# A minibinder against a cyclophilin-like domain from Lactiplantibacillus fabifermentans

The target is a cyclophilin-like domain-containing protein from Lactiplantibacillus fabifermentans. The site considered here is made of strands and neighboring loops, with a mix of aromatic, aliphatic, polar and acidic side chains.

Target sequence: MVAAKDLLMFVKAAVTTIEYDSYCNVIKVRMVMAMATITLKTGQAAYRIQMKSNALSQSFLRQLPEQLDLYVGEDTHYWGYLPNKLAVAQHQPLKGLPVPGLYYVPQLQTITIYYRKSTIFAPNDLYLLGEPLDQLEGLAVHANEVAITVGFKA

Starting binder, a helical design of 64 residues: MPELTPEAARKRARKARNIRRVVAQLIEQGKSREEIRQFFAPLLAGDPEGQEIFEELFAELMPQ

Computed backbone of the complex, before any changes:
């Protein structure tokens, strides 16, 4: 027998995808609910991130869209303050050297985007929010800072 | 550079706010002056403006 809570969670995953046949927003709603892919937009470029299917990543998604000012670190990543903190309880930080991806750093309340593999361990815990669908090395063309719009559409 | 355009000044002010917020988080966590400096060294490497901002804020927020 399936418990009511388990059935509700299953139905929520299957049913909370709401399709509206109005204007141009239908695709955005579907992308948010089914397989969350977000876009990091900088000026002329956009980079897609496949979000993890966990509560931490969902908590980040609920804050979108966001515009973040990020600053380069060690020629491997950009970091920037996230106004609303995320809860990391019961999640595990990255083990090993940072690889390209979108991360949350609870100690600093920052978003960190690694665009290049690092050769040193991060000084603080990195919680993976999403993995790149596009190569992120293009971010390296921005000097010491980049303004990024984080949202669901390119 | 002694003079900034209005746009550059606004960007610097936003950067200063963001650095201050991160410094405040580290202070709240009980990090020492040395630990905060060690954290920011790699974040600000190659960024003279960021380094200047950090030192001004650090002197204000954690006077010796």
């Amino acid at each position: 027998m399936v418990a009511a809570k388990d059935l509700l969670m299953f139905v929520k995953a299957a049913v909370t995808t709401i399709e509206y046949d109005s204007y141009c927003n239908v695709i955005k709603v579907r992308m948010v609910m089914a397989m969350a892919t977000i876009t990091l937009k900088t000026g002329q470029a956009a980079y897609r991130i496949q979000m993890k299917s966990n509560a931490l990543s969902q908590s980040f998604l609920r804050q979108l869209p966001e515009q973040l000012d990020l600053y380069v670190g060690e020629d491997t990543h950009y970091w920037g303050y996230l106004p609303n903190k995320l809860a990391v309880a019961q999640h595990q930080p990255l083990k090993g050297l940072p690889v390209p991806g979108l991360y949350y750093v609870p100690q600093l309340q920052t978003i960190t985007i690694y665009y290049r593999k690092s050769t040193i361990f991060a000084p603080n815990d990195l919680y993976l929010l999403g993995e790149p669908l596009d190569q992120l090395e293009g971010l390296a063309v921005h000097a010491n800072e980049v303004a990024i719009t984080v949202g669901f559409k390119a | 550079m002694p003079e900034l355009t209005p746009e550059a000044a606004r960007k610097r002010a936003r950067k200063a706010r963001n650095i201050r917020r991160v410094v405040a988080q580290l202070i709240e966590q009980g990090k020492s002056r040395e630990e905060i400096r060690q954290f920011f060294a790699p974040l600000l490497a190659g960024d003279p403006e960021g380094q200047e901002i950090f030192e001004e804020l650090f002197a204000e927020l954690m006077p010796q």

Nothing here is measured: all structures are predicted, and each effect comes from comparing how a model rates two interfaces. Every variant is made from the current lead, the best design so far, and judged against it. The first lead is the starting design, which the model cannot place on the target with confidence.

## Helix 1, helix 2 and the loop beyond

Leu26→Met, in the binder's helix 1, ranks worse than the starting design. A branched hydrophobic side chain gives way to a longer, more flexible one. Neither design has a reliable pose, so contacts cannot explain the drop.

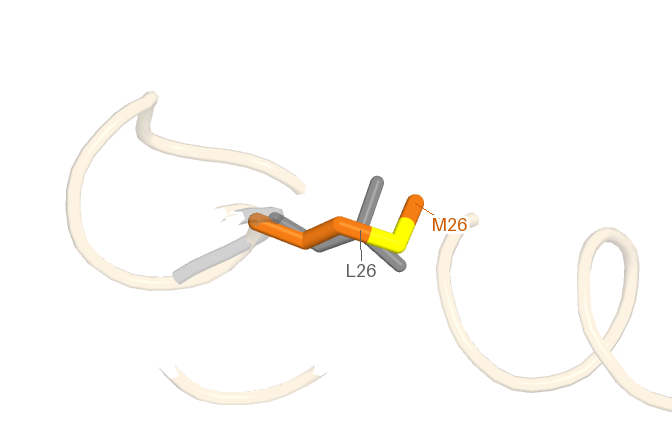
Leu26→Met, with the old binder laid onto the new pose, the old side chain gray and the new one orange; target residues, blue in close-ups, are too distant to be drawn here. The close-ups each come from a single predicted structure, whose polar contacts are dashed; the description keeps to bonds found in a majority of the models.

Asp47→Asn, in a binder loop, is disfavored by the calculation. The replacement removes a negative charge while keeping nearly the same shape. The binder's placement remains uncertain, and the aspartate stays.

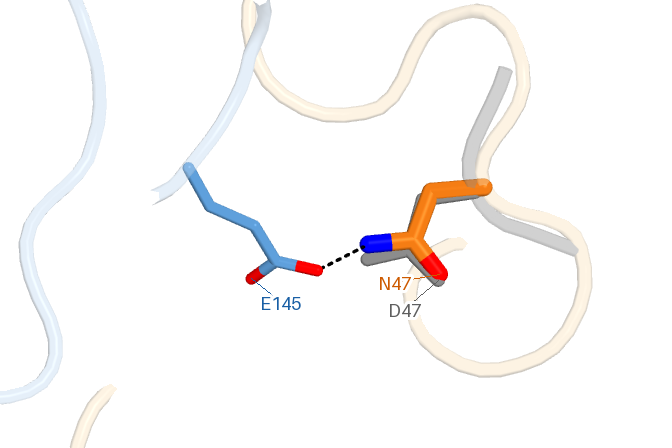
Asp47→Asn, with the old binder laid onto the new pose and target Glu145 drawn.

With Ile19→Arg in helix 1, the design is less likely to bind, by the model. A charge in place of a hydrophobic side chain could disturb the binder's own packing, but no dependable complex is available to support an explanation.

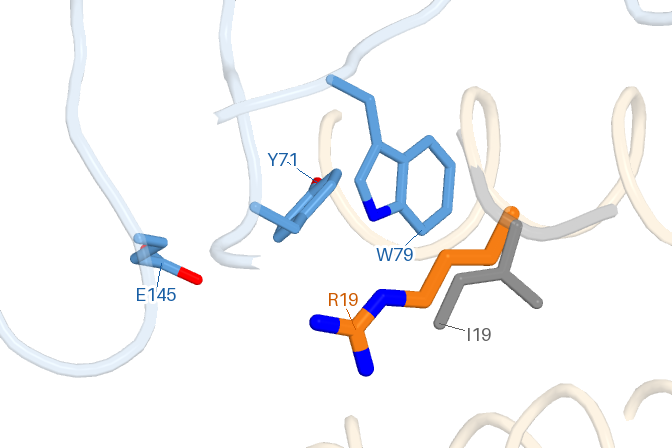
Ile19→Arg, shown with target Tyr71, Trp79 and Glu145.

Lys11→Gln, earlier in the same helix, ranks worse. Glutamine is polar and suits a helix, but lacks the positive charge of lysine. With the docking unresolved, it is unclear whether that charge matters to the target.

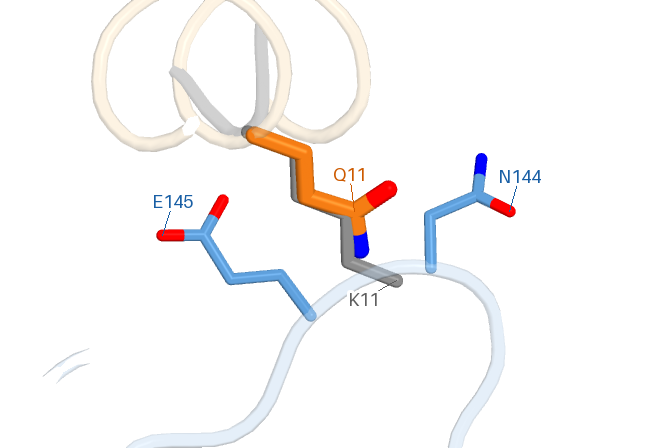
Lys11→Gln, shown with target Asn144 and Glu145.

Pro42→Asp, in helix 2, is expected to give a weaker binder. It lifts the backbone constraint of proline and adds an acid, yet the model still finds no convincing way to seat the binder.

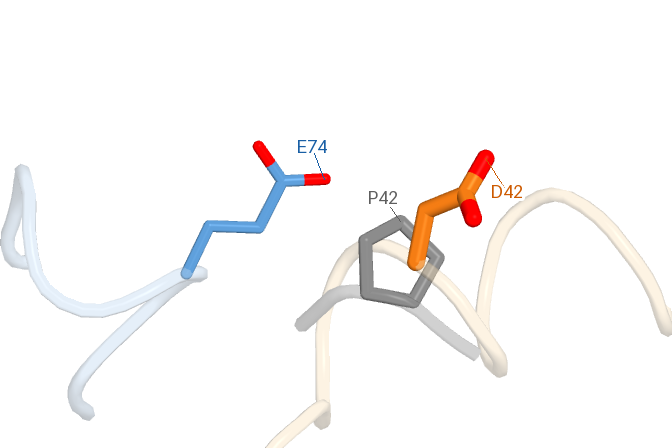
Pro42→Asp, shown with target Glu74.

Gln29→Met, late in helix 1, is disfavored. Methionine has a similar reach to glutamine but gives up the hydrogen-bonding amide. There is no trustworthy pose before or after the replacement, so no particular contact can be blamed.

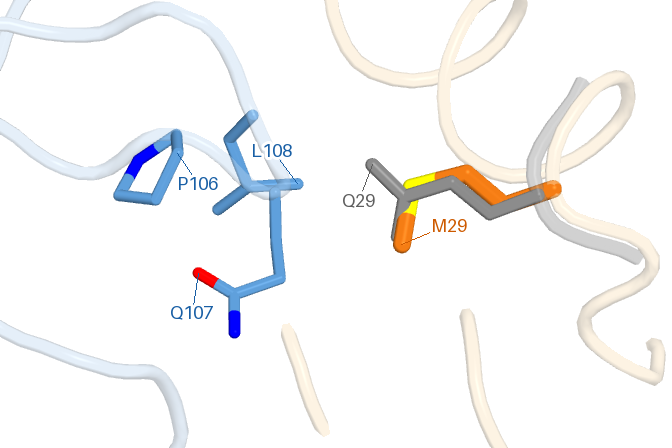
Gln29→Met, shown with target Pro106, Gln107 and Leu108.

The helix 1 variant Val22→Leu ranks worse than the current lead. Leucine is larger and generally more at home in a helix than valine, but these properties do not bring a well-defined complex.

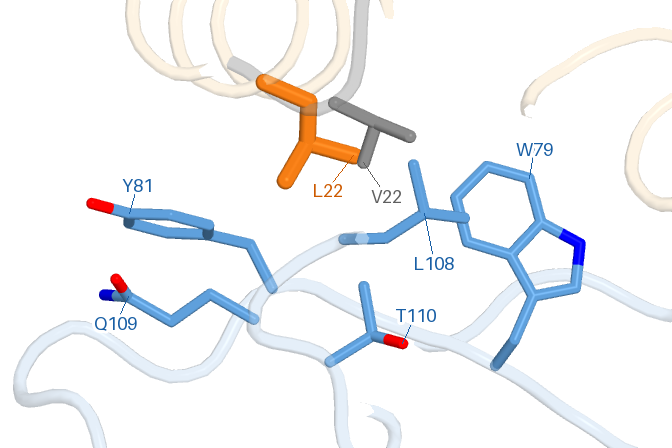
Val22→Leu among target Trp79, Tyr81, Leu108, Gln109 and Thr110.

Gln29→Ala leaves the ranking about where it was. The short alanine makes no consistent contact with the target, and losing the amide has no clear net cost in this background. The replacement is not carried forward.

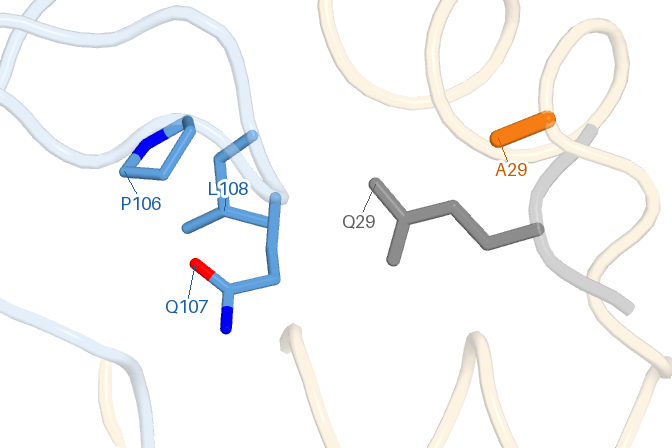
Gln29→Ala, with target Pro106, Gln107 and Leu108 in view.

At the same position, Gln29→Leu makes binding less likely, by the model, and the pose is undetermined. Since methionine and leucine both lose ground while alanine is neutral, added hydrophobic bulk seems a likelier cause than loss of the amide.

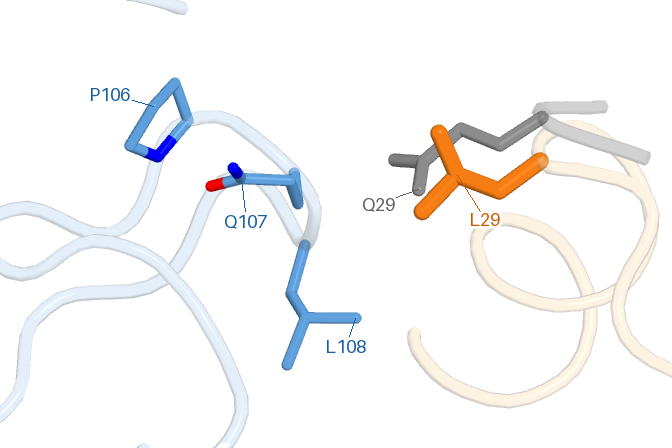
Gln29→Leu, shown with target Pro106, Gln107 and Leu108.

Leu26→Arg, in helix 1, is disfavored by the calculation, and again there are no reliable contacts to compare. Both a charged and an uncharged flexible side chain fare worse than leucine here, which suggests that its compact, branched shape is useful. The starting design remains the current lead.

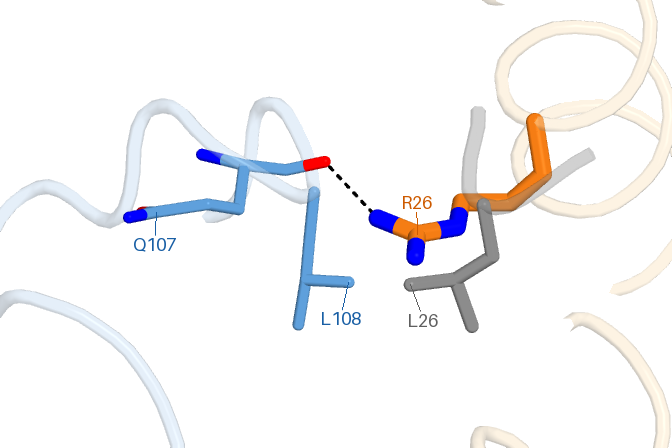
Leu26→Arg, shown with target Gln107 and Leu108.

Phe39→Gln, in helix 2, ranks far better and becomes the current lead. The model now places the binder with confidence, and its Gln39 forms a hydrogen bond with Asn124 in a target loop. An amide can both donate and accept hydrogen bonds, so it is a natural partner for asparagine in a way that a phenyl ring is not. This polar match may help fix the binder's orientation, although removing the bulky ring could also contribute.

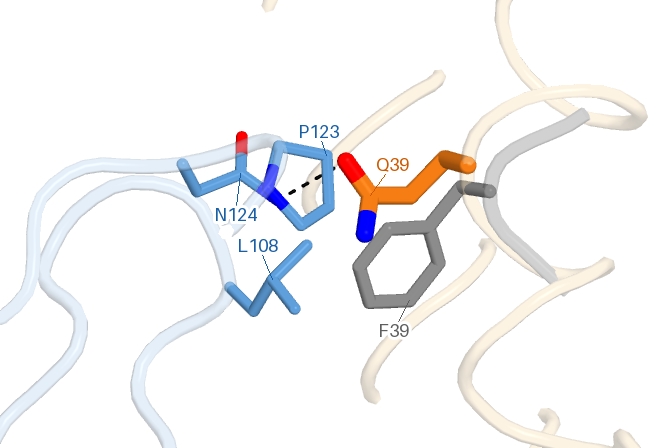
Phe39→Gln, shown with target Leu108, Pro123 and Asn124.

## Helix 1 along target Tyr71, Tyr81 and Gln109

Adding Arg21→Lys in helix 1 is favored by the calculation. Both side chains lie against target Tyr81, and both are positively charged, but lysine ends in a small amine where arginine has a broad, flat group. The differences appear elsewhere: the backbone of binder Gln39 gains a hydrogen bond to target Asn124, binder Phe40 meets target Trp79, and binder Asn18 loses a hydrogen bond to target Tyr71. The slimmer side chain may let the whole binder settle a little differently. The current lead now carries Phe39→Gln + Arg21→Lys.

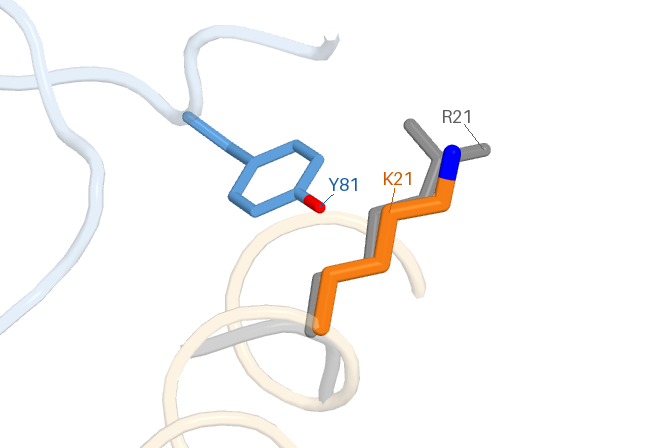
Arg21→Lys, shown with target Tyr81.

Lys15→Tyr, also in helix 1, is expected to weaken binding. The lysine rests against target Tyr71, and the tyrosine keeps that contact while also reaching target Trp79. Meanwhile, binder Phe40 parts from Trp79, and the backbone of binder Gln39 loses its bond to target Asn124. A rigid ring may fit this spot less well than a flexible chain, even though it touches more of the target. The lysine is retained.

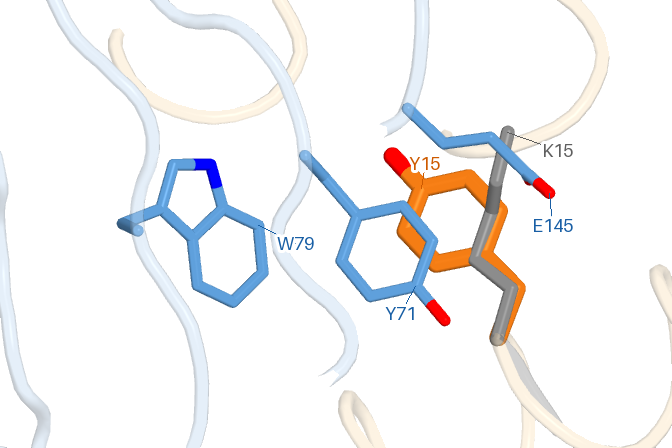
Lys15→Tyr, shown with target Tyr71, Trp79 and Glu145.

Further along helix 1, Gln25→Lys ranks about the same as the current lead. Glutamine touches target Gln109, whereas lysine also hydrogen-bonds to it and extends to target Leu108. Against those gains, the variant loses the backbone bond from binder Gln39 to target Asn124 and the contact of binder Phe40 with target Trp79. The changes may simply offset one another, and the lead is unchanged.

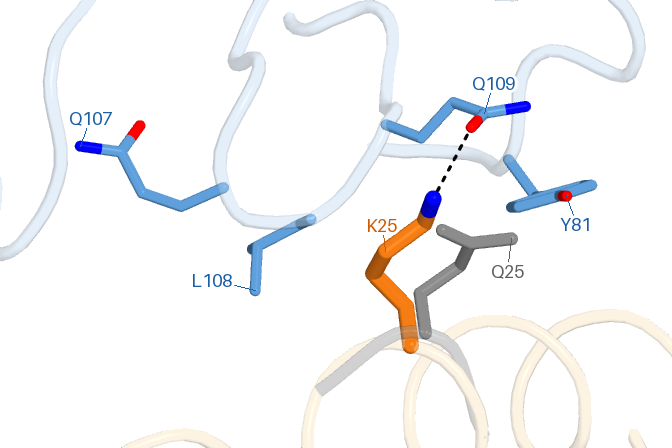
Gln25→Lys among target Tyr81, Gln107, Leu108 and Gln109.

With Asn18→Tyr in the middle of helix 1, the design is far less likely to bind, by the model. In the current lead, this asparagine sits against target Tyr71 and hydrogen-bonds to the backbone of target Tyr81. With tyrosine, the binder no longer has a reliable placement at all. Bonding to a strand's backbone requires a close, well-aimed approach, and a large ring probably can neither fit the space nor reproduce the geometry of the small amide. The asparagine stays.

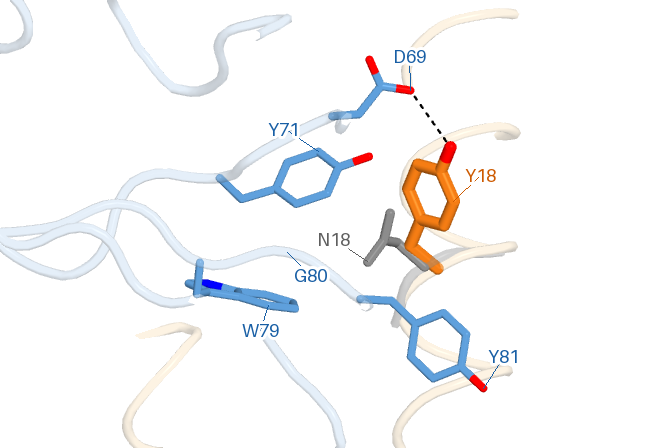
Asn18→Tyr among target Asp69, Tyr71, Trp79, Gly80 and Tyr81.

Gln25→Val is expected to make a stronger binder. Valine leans on target Gln109 just as glutamine does, and on helix 2, binder Gln39 gains contact with target Leu108. The backbone bond from Gln39 to target Asn124 disappears, as does the contact of binder Phe40 with target Trp79, so neither seems essential to a good ranking. Given that lysine's added hydrogen bond brings no net benefit at position 25, a compact nonpolar side chain may simply fit better than a long polar one. Valine joins the current lead.

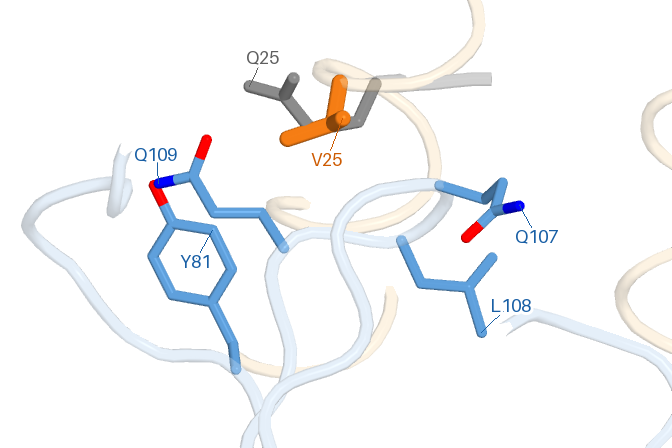
Gln25→Val among target Tyr81, Gln107, Leu108 and Gln109.

## The surface around target Trp79 and Tyr71

Leu43→Phe, in helix 2, ranks far worse. The leucine nestles against target Trp79 and Leu108, with a backbone hydrogen bond to Trp79. Phenylalanine still touches both residues, but that bond is gone, and binder Asn18 also loses its hydrogen bonds to the backbone of target Asp69 and Tyr81. Renewed contact between binder Phe40 and target Trp79 does not compensate. The larger ring plausibly shifts the binder enough to spoil polar contacts on both helices, and the lead keeps its leucine.

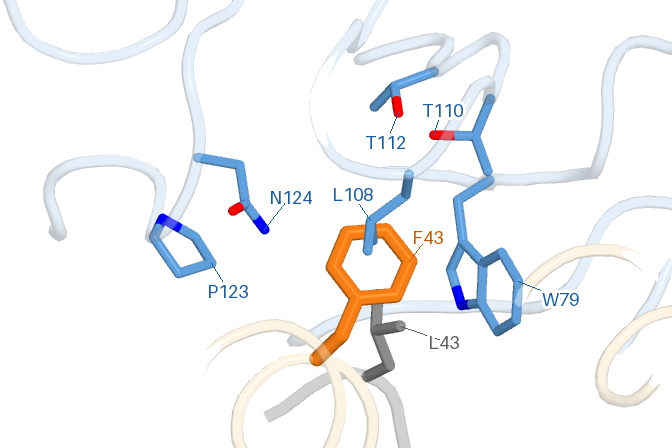
Leu43→Phe among target Trp79, Leu108, Thr110, Thr112, Pro123 and Asn124.

Lys15→Val, in helix 1, is disfavored by the calculation. In the current lead, the lysine lies along target Tyr71 and makes a backbone hydrogen bond to it. Valine touches target Tyr71 and Glu145 but lacks that bond. Binder Arg14 now contacts target Asp69 and forms a salt bridge with Glu145, while binder Arg17 forms one with Asp69. However, binder Asn18 loses its packing against target Tyr71, and binder Leu43 loses its backbone bond to target Trp79. The new salt bridges apparently do not repay these losses. As tyrosine also ranks worse here, the flexible chain of lysine, its charge, or both may matter, and it stays in place.

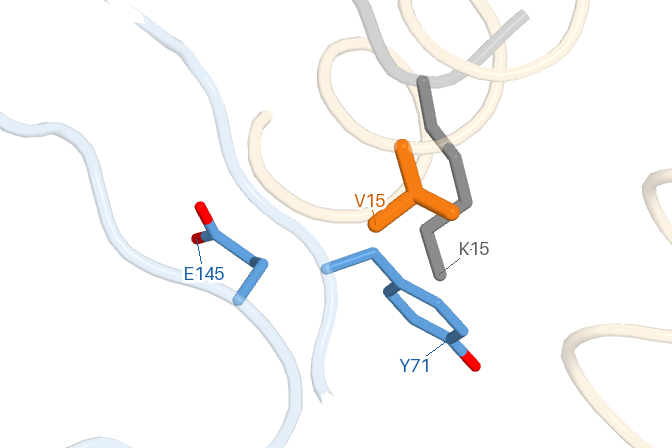
Lys15→Val, shown with target Tyr71 and Glu145.

## The whole interface

The best design overall carries Arg21→Lys + Gln25→Val + Phe39→Gln. It ranks far better than the starting design, and its interface is predicted with confidence.

Final binder sequence: MPELTPEAARKRARKARNIRKVVAVLIEQGKSREEIRQQFAPLLAGDPEGQEIFEELFAELMPQ

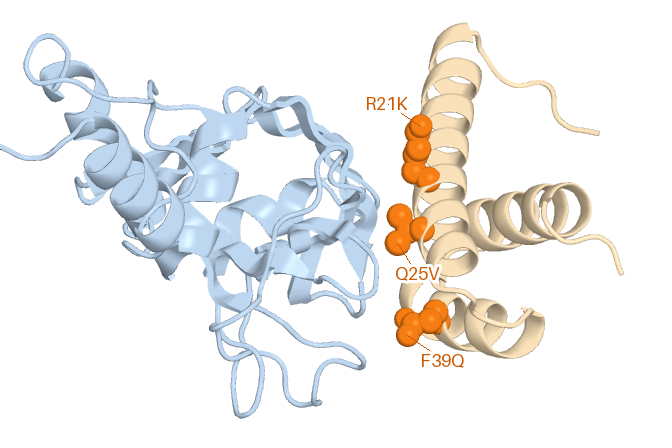
The whole final complex, with the target pale blue, the binder pale orange and the side chains of Arg21→Lys + Gln25→Val + Phe39→Gln as orange spheres.

The predictions favor a binder that lays helix 1 across the target's tyrosines and secures it with hydrogen bonds involving the backbone. Binder position 18 is best served by a small amide, with Asn18 bonding to the backbone of target Asp69 and Tyr81 while touching Tyr71. On either side, lysine is the preferred residue among those tried: binder Lys15 lies against target Tyr71, and binder Lys21 against target Tyr81.

Further along that helix, the model prefers modest, branched aliphatic side chains. Binder Val22 meets target Tyr81 and Leu108, binder Val25 meets target Gln109, and binder Leu26 meets target Leu108. Beyond them, binder Gln29 bonds to the backbone of target Gln107. The evidence for positions 22, 26 and 29 is thinner, because their replacements are made in a design without a settled pose. On helix 2, the calculation favors an amide at position 39 to pair with target Asn124, and leucine at position 43 to fit against target Trp79 and Leu108.

The main thing to avoid, by these predictions, is aromatic bulk at binder positions 15, 18, 39 and 43, even though the site itself is rich in rings. Long flexible replacements at position 26 and larger hydrophobic ones at 22 and 29 are also disfavored in the starting background. Extra packing or new salt bridges are not expected to help when they cost the backbone hydrogen bonds around binder Lys15, Asn18 and Leu43.